# Antibody changes at an aspartate racemase surface

A phenylalanine near the end of a helix presents its ring to the antibody in this study. It belongs to the target, an aspartate racemase from Enterobacterales, and the binder is an Fv, a pair of heavy and light variable domains.

Target sequence: MNDACVRPEWVGVIATQGTLEAGWYQHRLAQQDIEVVVPTEEELTQWFVPGCYAVKRGALKEGGEWLSLQANALFARGAQKLVLACTEVPVALEAVNAPFRHLTFDPAQALAERCSQLWQITR

Starting binder: VH: QVQLVESGGGLVKPGGSLRLSCAASGFTLTYLITNWVRQAPGKGLEWVGRIMPKIGSYTTDHAAPVKGRFAISRDDSENTLYLQMNSLKTEDTAVYYCTTLAVEDDDGGSEIGFVWGQGTMVTVSS VL: DIQMTQSPSSLSASVGDRVTITCRAGQSIRTPVNWYQQKPGKAPKLLIYANDDLRSGVPSRFSGSGSGTDFTLTISSLQREDFATYYCQQHHNGMSFGGGTKVEIK

Backbone model:
Amino acid sequence: MNDACVRPEWVGVIATQGTLEAGWYQHRLAQQDIEVVVPTEEELTQWFVPGCYAVKRGALKEGGEWLSLQANALFARGAQKLVLACTEVPVALEAVNAPFRHLTFDPAQALAERCSQLWQITR
Amino acid sequence: QVQLVESGGGLVKPGGSLRLSCAASGFTLTYLITNWVRQAPGKGLEWVGRIMPKIGSYTTDHAAPVKGRFAISRDDSENTLYLQMNSLKTEDTAVYYCTTLAVEDDDGGSEIGFVWGQGTMVTVSS
Amino acid sequence: DIQMTQSPSSLSASVGDRVTITCRAGQSIRTPVNWYQQKPGKAPKLLIYANDDLRSGVPSRFSGSGSGTDFTLTISSLQREDFATYYCQQHHNGMSFGGGTKVEIK
């Protein structure tokens, strides 16, 4: 038997509603046998969008608070790692020194490096 | 060491009130959604309610059996969560736990998951 | 409010037995579940995060799997310290728990 069942199987994706509706990340990750957890429409409207606007205004700590709330909701629903598909998110999470930052990944680099590096990262 | 400690439980008569506390140490509650969960003697786990962090305006939600009677609050400066219980009934008798998602460091690295306190017993009896 | 139906509600087993516990969600969920162990007089202890992520100190004889409506916790070779009550937990929409499975000595 192969050992595929010991790999992390659940990844949260933080992205715009349009990106999530288009399904690019879900499709690409499914090709690697990775299940995806995404924000709800309510979370996108109430937390993600205000978070991104705060970052664009230069209010990095406010943005980090909103985006930490979004990230924690995905973890609570079972995400093991997060793909941050919006450039505002890493900056905001750094501003609040979010304790889960080591579980977050840049989608362009992760996808270019063949997602296998996501599975090689141990706790 | 990441830890949650509940306190304030005790014996109270039906119709009475009691306030529970949950103190966090080793991590901050400031950005976290936090929950109360209870367990009646010999029964399973039952969600009681949650409170949003400051950015979420401290809004709360409660399970139907306690809605209107219980109120959740927090004091971020004391890193403490509260459960105010009013109009207590005998069916509210339970161990009350607080729980939240936190990152723990250990010898094998950082882990994310739900941290639980040890619970505080509330007995509602004549 | 997603109802989690856990089965069996209790079982008797001997040391060395393989034990399987199931949770069924009342509707399909697109998230994994957590598994807890609880011994009498103690708080629930998180065993498995997100179906298959064993917490530090949890023996490899514990495993979990599932998706959609059906989720499973397996203990491959039961040990004396494993006699406890086990709960599944979902957080797809709100937080709710299965009714528990008490594992007792045969």

All structures and outcomes here are computed, so every verdict on binding is a prediction and none is a measurement.

Numbering is sequential along each chain. Binder residues are marked heavy or light; unmarked residues belong to the target. That phenylalanine is Phe75, on a helix that includes Glu65 through Arg77 and leads into a loop at Gly78, Ala79 and Gln80. Each variant is built from and compared with the current lead, initially the starting binder.

## 1. Heavy 55 and light 92

If the current lead acquires heavy I55V and light H92D, which way does binding move? Downward, the prediction says.

In CDR-H2, heavy Val55 keeps the isoleucine's contacts with Glu65 and Trp66 and adds Leu69. In CDR-L3, light Asp92 only grazes Arg77, as the histidine does. These contacts do not explain the decline.

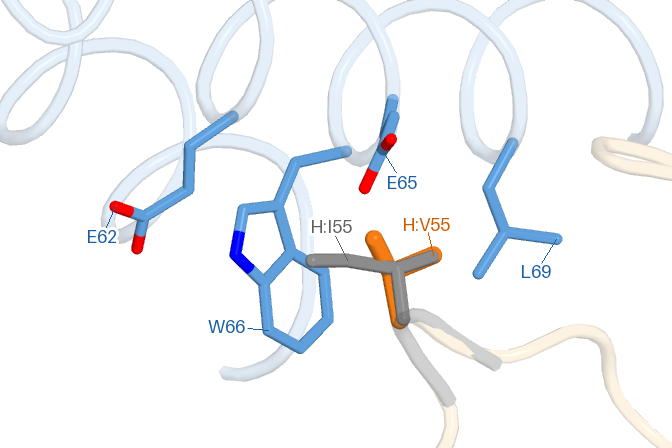
Heavy I55V near Glu65, Trp66 and Leu69, with the old side chain gray, the new one orange and target residues blue. Each close-up shows one of several predicted models, with close polar atoms joined by dashes; the text goes by what most predictions agree on, which may be fewer bonds.

## 2. Heavy 112 and light 52

Does the variant with heavy I112E and light D52N improve binding? No, it is predicted to be a large regression.

Heavy Ile112 in CDR-H3 rests against Phe75 and Leu103, while light Asp52 in CDR-L2 just brushes Arg7. The variant cannot be placed reliably on the target. Putting a carboxylate against that greasy pair is a plausible cause, though neither change is tested alone.

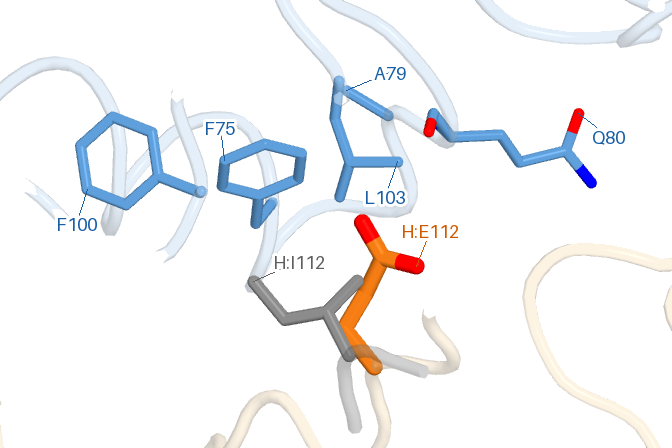
Heavy I112E with Phe75, Phe100 and Leu103.

## 3. Heavy 101, light 49 and light 54

How do heavy L101F, light Y49L and light L54F rate together? Harmful to predicted binding.

In CDR-H3, heavy Phe101 keeps the leucine's contacts with Phe75 and Ala76 but loses Asn72. Light Tyr49, a framework residue, hydrogen-bonds to the backbone of Phe75 and Ala79; leucine has no hydroxyl and merely skims Ala76, which may account for the decline. Light 54 makes no lasting contact in either form.

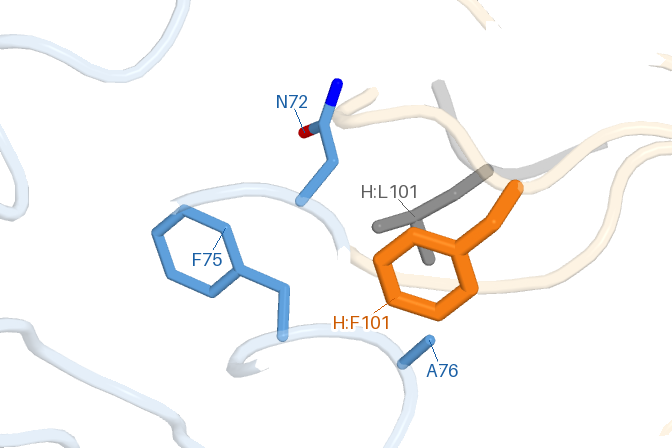
Heavy L101F beside Asn72, Phe75 and Ala76.

## 4. Light 32 and light 49

Suppose the current lead takes on light P32I and Y49W: where does binding go? Steeply downward, by prediction.

Light Pro32 in CDR-L1 lies against Trp10 and Gly78, close to where light Tyr49 bonds to the target backbone. With both replaced, the binding position becomes uncertain. Tryptophan is bulkier and lacks tyrosine's hydroxyl, so it probably cannot reproduce those bonds.

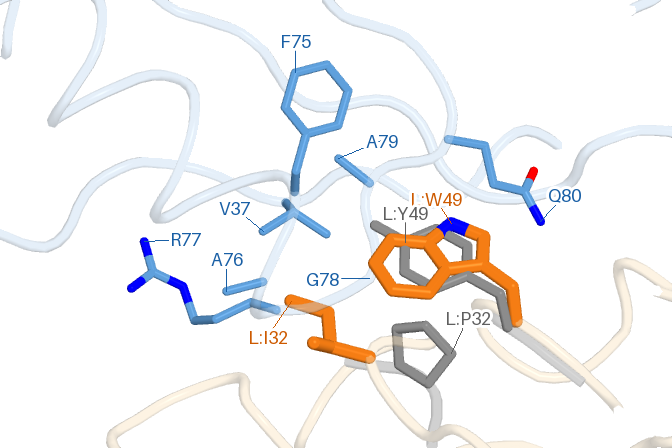
Light Y49W and P32I near Phe75, Gly78 and Ala79, with the variant overlaid on the earlier design's pose.

## 5. Heavy 31, heavy 101 and light 53

Is the variant with heavy Y31T, heavy L101E and light D53T an improvement? No, predicted binding is far worse.

Beforehand, heavy Tyr31 in CDR-H1 touches Glu65 and Val96, heavy Leu101 covers Asn72, Phe75 and Ala76, and light Asp53 in CDR-L2 grazes Gln80. No dependable arrangement emerges afterward. One suspect is heavy Glu101, which brings charge to a largely nonpolar spot.

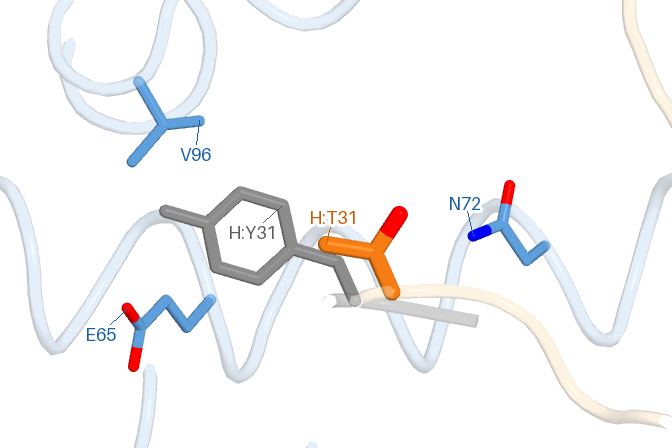
Heavy Y31T with Glu65, Asn72 and Val96.

## 6. Heavy 101, light 31 and light 91

What rating suits heavy L101S with light T31E and H91W? Very harmful, most likely.

The current lead sets light Thr31 (CDR-L1) against Arg77, and both light His91 (CDR-L3) and heavy Leu101 against Ala76. The variant's placement is unresolved. A small, polar serine may leave Phe75 and Ala76 poorly covered, but the three changes cannot be separated.

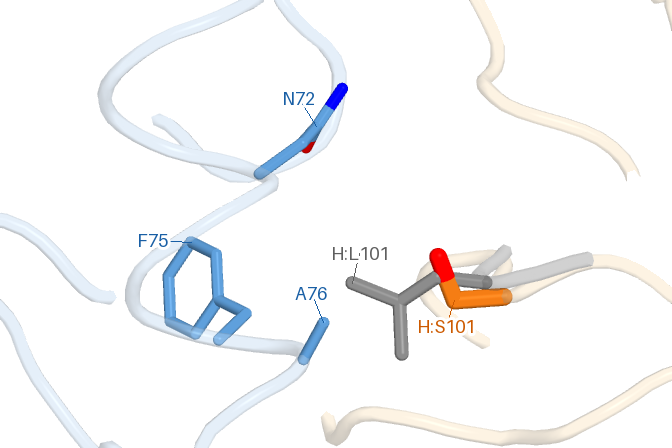
Heavy L101S near Asn72, Phe75 and Ala76, superimposed on the earlier design's pose.

## 7. Light 31 and light 32

With light T31D and P32T added, which way does binding shift? It is expected to fall sharply.

The original threonine meets Arg77, and the proline meets Trp10 and Gly78; the variant has no trustworthy placement. Aspartate might seem a natural partner for Arg77, yet any attraction fails to rescue this pair. Losing proline's rigid ring may unsettle the loop.

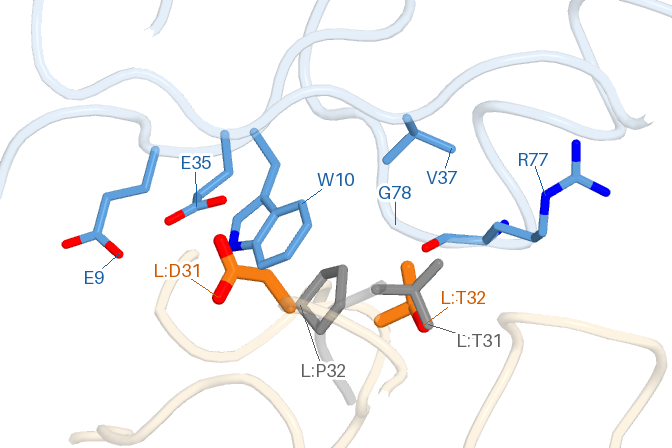
Light P32T and T31D near Trp10, Arg77 and Gly78, laid over the earlier design's pose.

## 8. Heavy 55, heavy 105 and light 91

Do heavy I55V, heavy D105E and light H91W improve binding? Yes, predicted binding rises, and this variant becomes the current lead.

Heavy Val55 again adds Leu69, while heavy 105 in CDR-H3 stays free of steady contacts. Light Trp91 spans Ala76 and Arg77, where histidine reaches only Ala76; the broader ring plausibly covers more of the helix end. Elsewhere, heavy Ile33 gains a backbone hydrogen bond to Asn72, while heavy Met52 leaves Leu69 and heavy Ser110 leaves His102.

Heavy I55V and light H91W each appear in an earlier losing variant, so the credit stays with the combination.

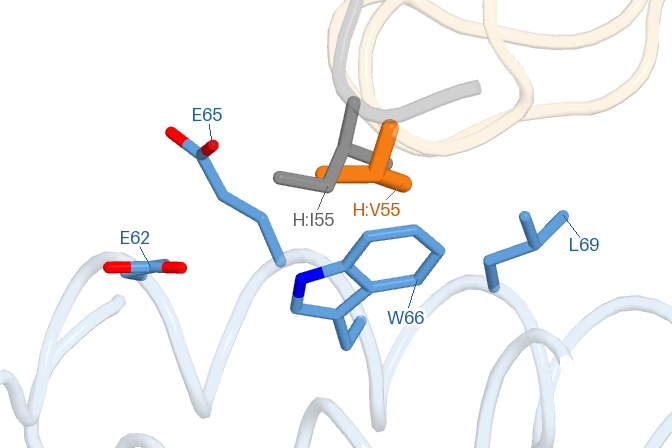
Heavy I55V beside Glu65, Trp66 and Leu69.

## 9. Heavy 31 and heavy 55

How should heavy Y31D and V55T be rated? Strongly harmful, in the prediction.

Heavy Tyr31 lies against Ser68 in the current lead. Aspartate instead forms a backbone hydrogen bond to Asn72, and heavy Ile33 loses its own. Heavy Thr55 keeps valine's partners but may pay for bringing a hydroxyl up to Trp66 and Leu69. The contacts alone do not explain so large a drop.

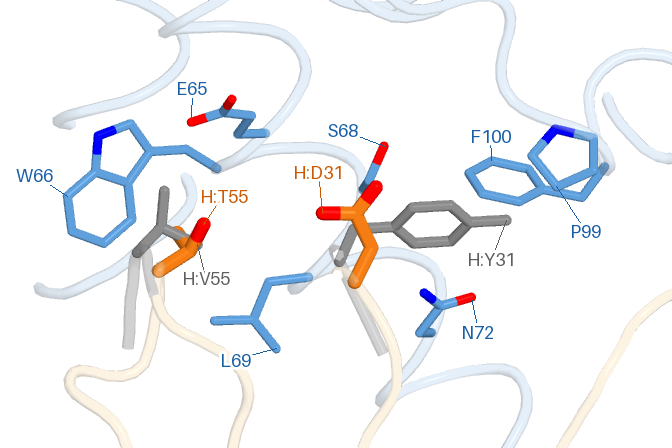
Heavy Y31D and V55T with Glu65, Trp66, Ser68, Leu69 and Asn72.

## 10. Heavy 33, light 32 and light 53

Imagine the current lead with heavy I33Q, light P32N and light D53Y: how does binding respond? It is predicted to plunge.

Heavy Ile33 in CDR-H1 covers Leu69 and Ala73, light Pro32 meets Trp10 and Gly78, and light Asp53 now hydrogen-bonds to Gln80. The variant finds no convincing position. Polar amides probably suit the first two sites poorly, and tyrosine may disrupt the bond at the third.

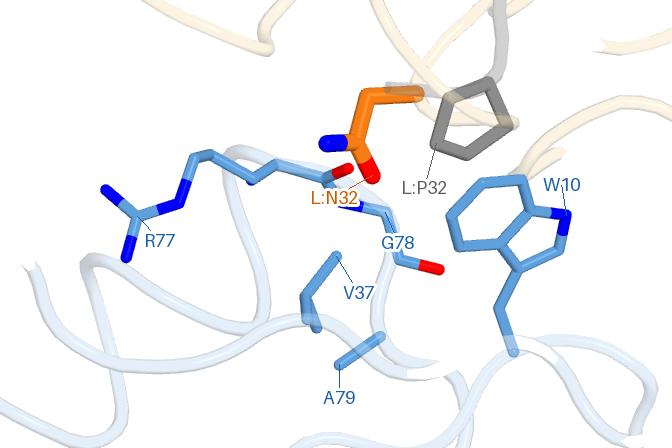
Light P32N near Trp10 and Gly78, overlaid on the earlier design's pose.

## 11. Heavy 101 and light 32

Does the variant with heavy L101I and light P32V bind better? No, the computed result is a major regression.

Heavy Ile101 still meets Phe75 and Ala76, but light Val32 retains only Trp10, losing Gly78. Light Thr31 also parts from Arg77, and light Tyr49 from Gln80. Both changes stay hydrophobic, which suggests that shape matters as well.

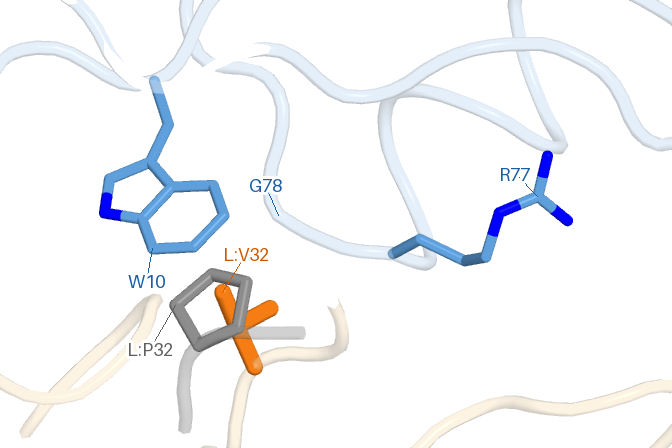
Light P32V with Trp10, Arg77 and Gly78.

## 12. Heavy 31 and light 52

How do heavy Y31V and light D52S rate? Beneficial to predicted binding, making this variant the current lead.

Light Asp52 sits close to Glu9, negative against negative. Serine replaces that pairing with a hydrogen bond, a plausible source of the gain, although it is not isolated. Heavy Val31 keeps the Ser68 contact. Heavy Leu32 and heavy Ile112 pick up Phe100 as heavy Val103 releases it, and heavy Ile33 touches Asn72 without its former hydrogen bond.

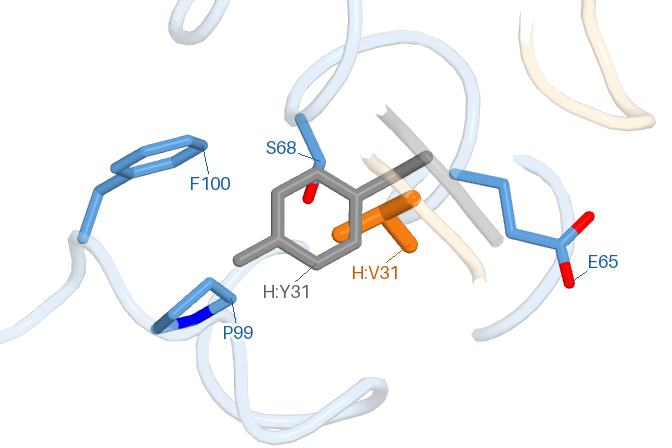
Heavy Y31V with Glu65, Ser68 and Phe100.

## 13. Heavy 53 and light 51

If heavy P53D and light N51S enter the current lead, where does binding head? Downward, most likely.

In CDR-H2, heavy Asp53 touches Leu69 as proline does, but a charge probably suits that leucine less well. In CDR-L2, light Ser51 gives up asparagine's glancing contact with Trp10. Next door, light Ser52 loses its bond to Glu9 and light Ala50 leaves Gly78.

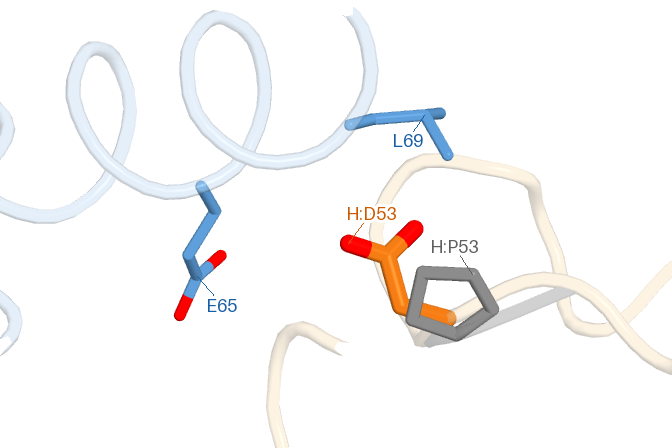
Heavy P53D beside Glu65 and Leu69.

## 14. Heavy 110 and light 30

Is the variant with heavy S110K and light R30M a step forward? No, it is a predicted regression.

In CDR-H3, heavy Lys110 reaches His102, whereas serine only skims Leu103. In CDR-L1, light Arg30 brushes Trp10 and Glu35, and methionine brushes only Trp10. Losing a positive charge near Glu35 may matter, but such faint contacts offer little explanation.

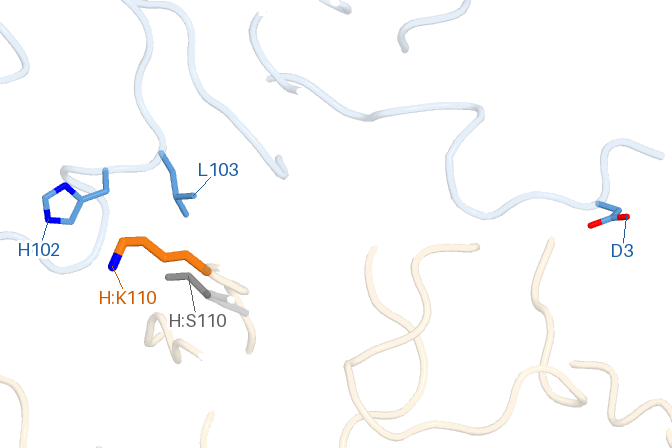
Heavy S110K with Asp3, His102 and Leu103.

## 15. Heavy 114 and light 53

What verdict goes to heavy F114M with light D53Q? Harmful, according to the prediction.

Heavy Phe114 in CDR-H3 rests on Ala76, and the slimmer, flexible methionine does not hold that contact. Light Gln53 preserves the hydrogen bond to Gln80. Light Ser52 loses its bond to Glu9, while light Trp91 leaves Arg77 and bonds to the Ala76 backbone. The missing ring is one possible cause.

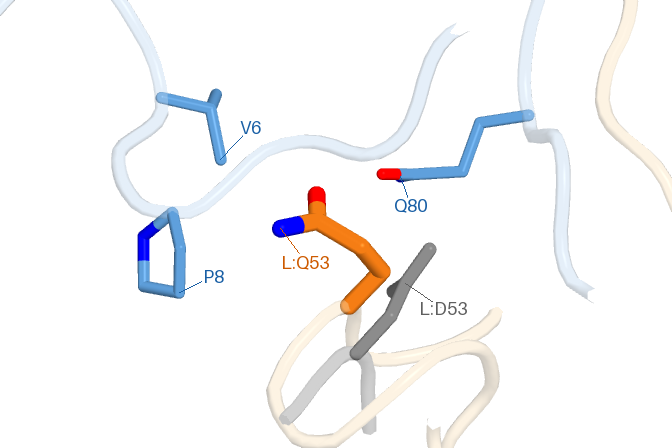
Light D53Q with Val6, Pro8 and Gln80.

## 16. Heavy 55 and light 32

Should the current lead acquire heavy V55I and light P32I, which way does binding go? Downward, as modeled.

Heavy Ile55 keeps valine's partners, and light Ile32 adds Arg77 to proline's Trp10 and Gly78. However, heavy Leu101 and heavy Phe114 both lose Ala76. The larger side chains may nudge CDR-H3 off the helix, outweighing contacts gained elsewhere.

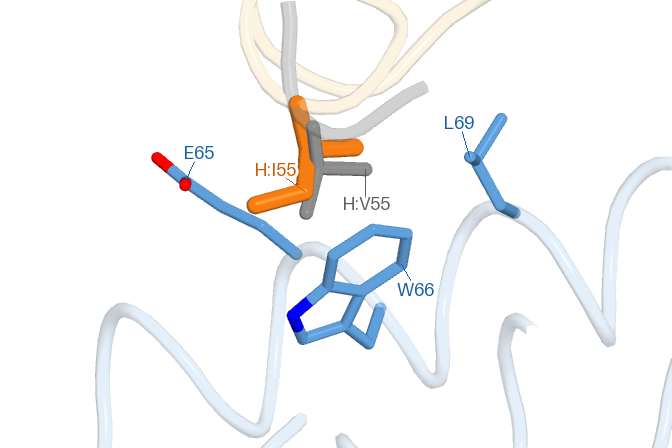
Heavy V55I against Glu65, Trp66 and Leu69.

## 17. Heavy 31 and heavy 114

Do heavy V31E and F114W represent an improvement? Yes, predicted binding improves, and the variant becomes the current lead.

Heavy Glu31 keeps Ser68, adds Glu65 and forms a backbone hydrogen bond to Asn72. Its charge lies near that of Glu65, a possible cost that the variant tolerates. Heavy Trp114 stays on Ala76, perhaps covering it better with a larger ring. Heavy Val103 regains Phe100 as heavy Leu32 and heavy Ile112 release it. Either change could drive the gain.

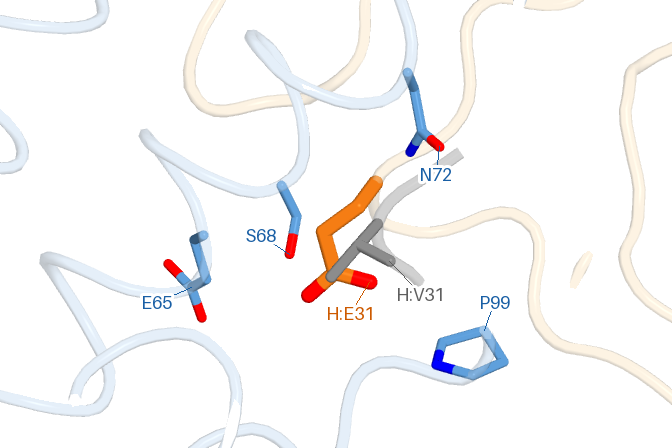
Heavy V31E with Glu65, Ser68 and Asn72.

## What this target wants from a binder

The best design overall is variant 17, with a confidently modeled interface and far better predicted binding than the start. It carries heavy Y31E, I55V, D105E and F114W, plus light D52S and H91W.

Final binder: VH: QVQLVESGGGLVKPGGSLRLSCAASGFTLTELITNWVRQAPGKGLEWVGRIMPKVGSYTTDHAAPVKGRFAISRDDSENTLYLQMNSLKTEDTAVYYCTTLAVEEDDGGSEIGWVWGQGTMVTVSS VL: DIQMTQSPSSLSASVGDRVTITCRAGQSIRTPVNWYQQKPGKAPKLLIYANSDLRSGVPSRFSGSGSGTDFTLTISSLQREDFATYYCQQWHNGMSFGGGTKVEIK

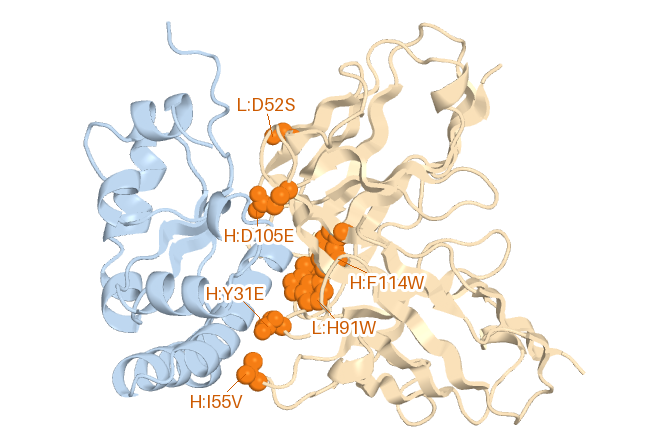
The whole final complex, with the target pale blue, the binder pale orange and side chains that differ from the start as orange spheres.

Because changes come in groups, preferences at single positions remain inferences. The predictions favor nonpolar cover along the helix: heavy Ile33, Pro53 and Val55 around Leu69, and heavy Leu101 and Ile112 around Phe75. At Ala76 they favor large rings, heavy Trp114 and light Trp91.

Beyond the helix, they favor keeping light Pro32 against Trp10 and Gly78, and light Tyr49 bonded to the backbone of Phe75 and Ala79; every variant replacing either scores worse. Polar partners suit the edge, with light Ser52 facing Glu9 and light Asp53 facing Gln80. Heavy 31 is more permissive, with valine and glutamate both appearing in improved variants.

The predictions argue against polar or charged replacements at heavy 33, 53, 55, 101 and 112, against an acidic side chain beside Glu9, and against gaining outlying contacts at the expense of Ala76.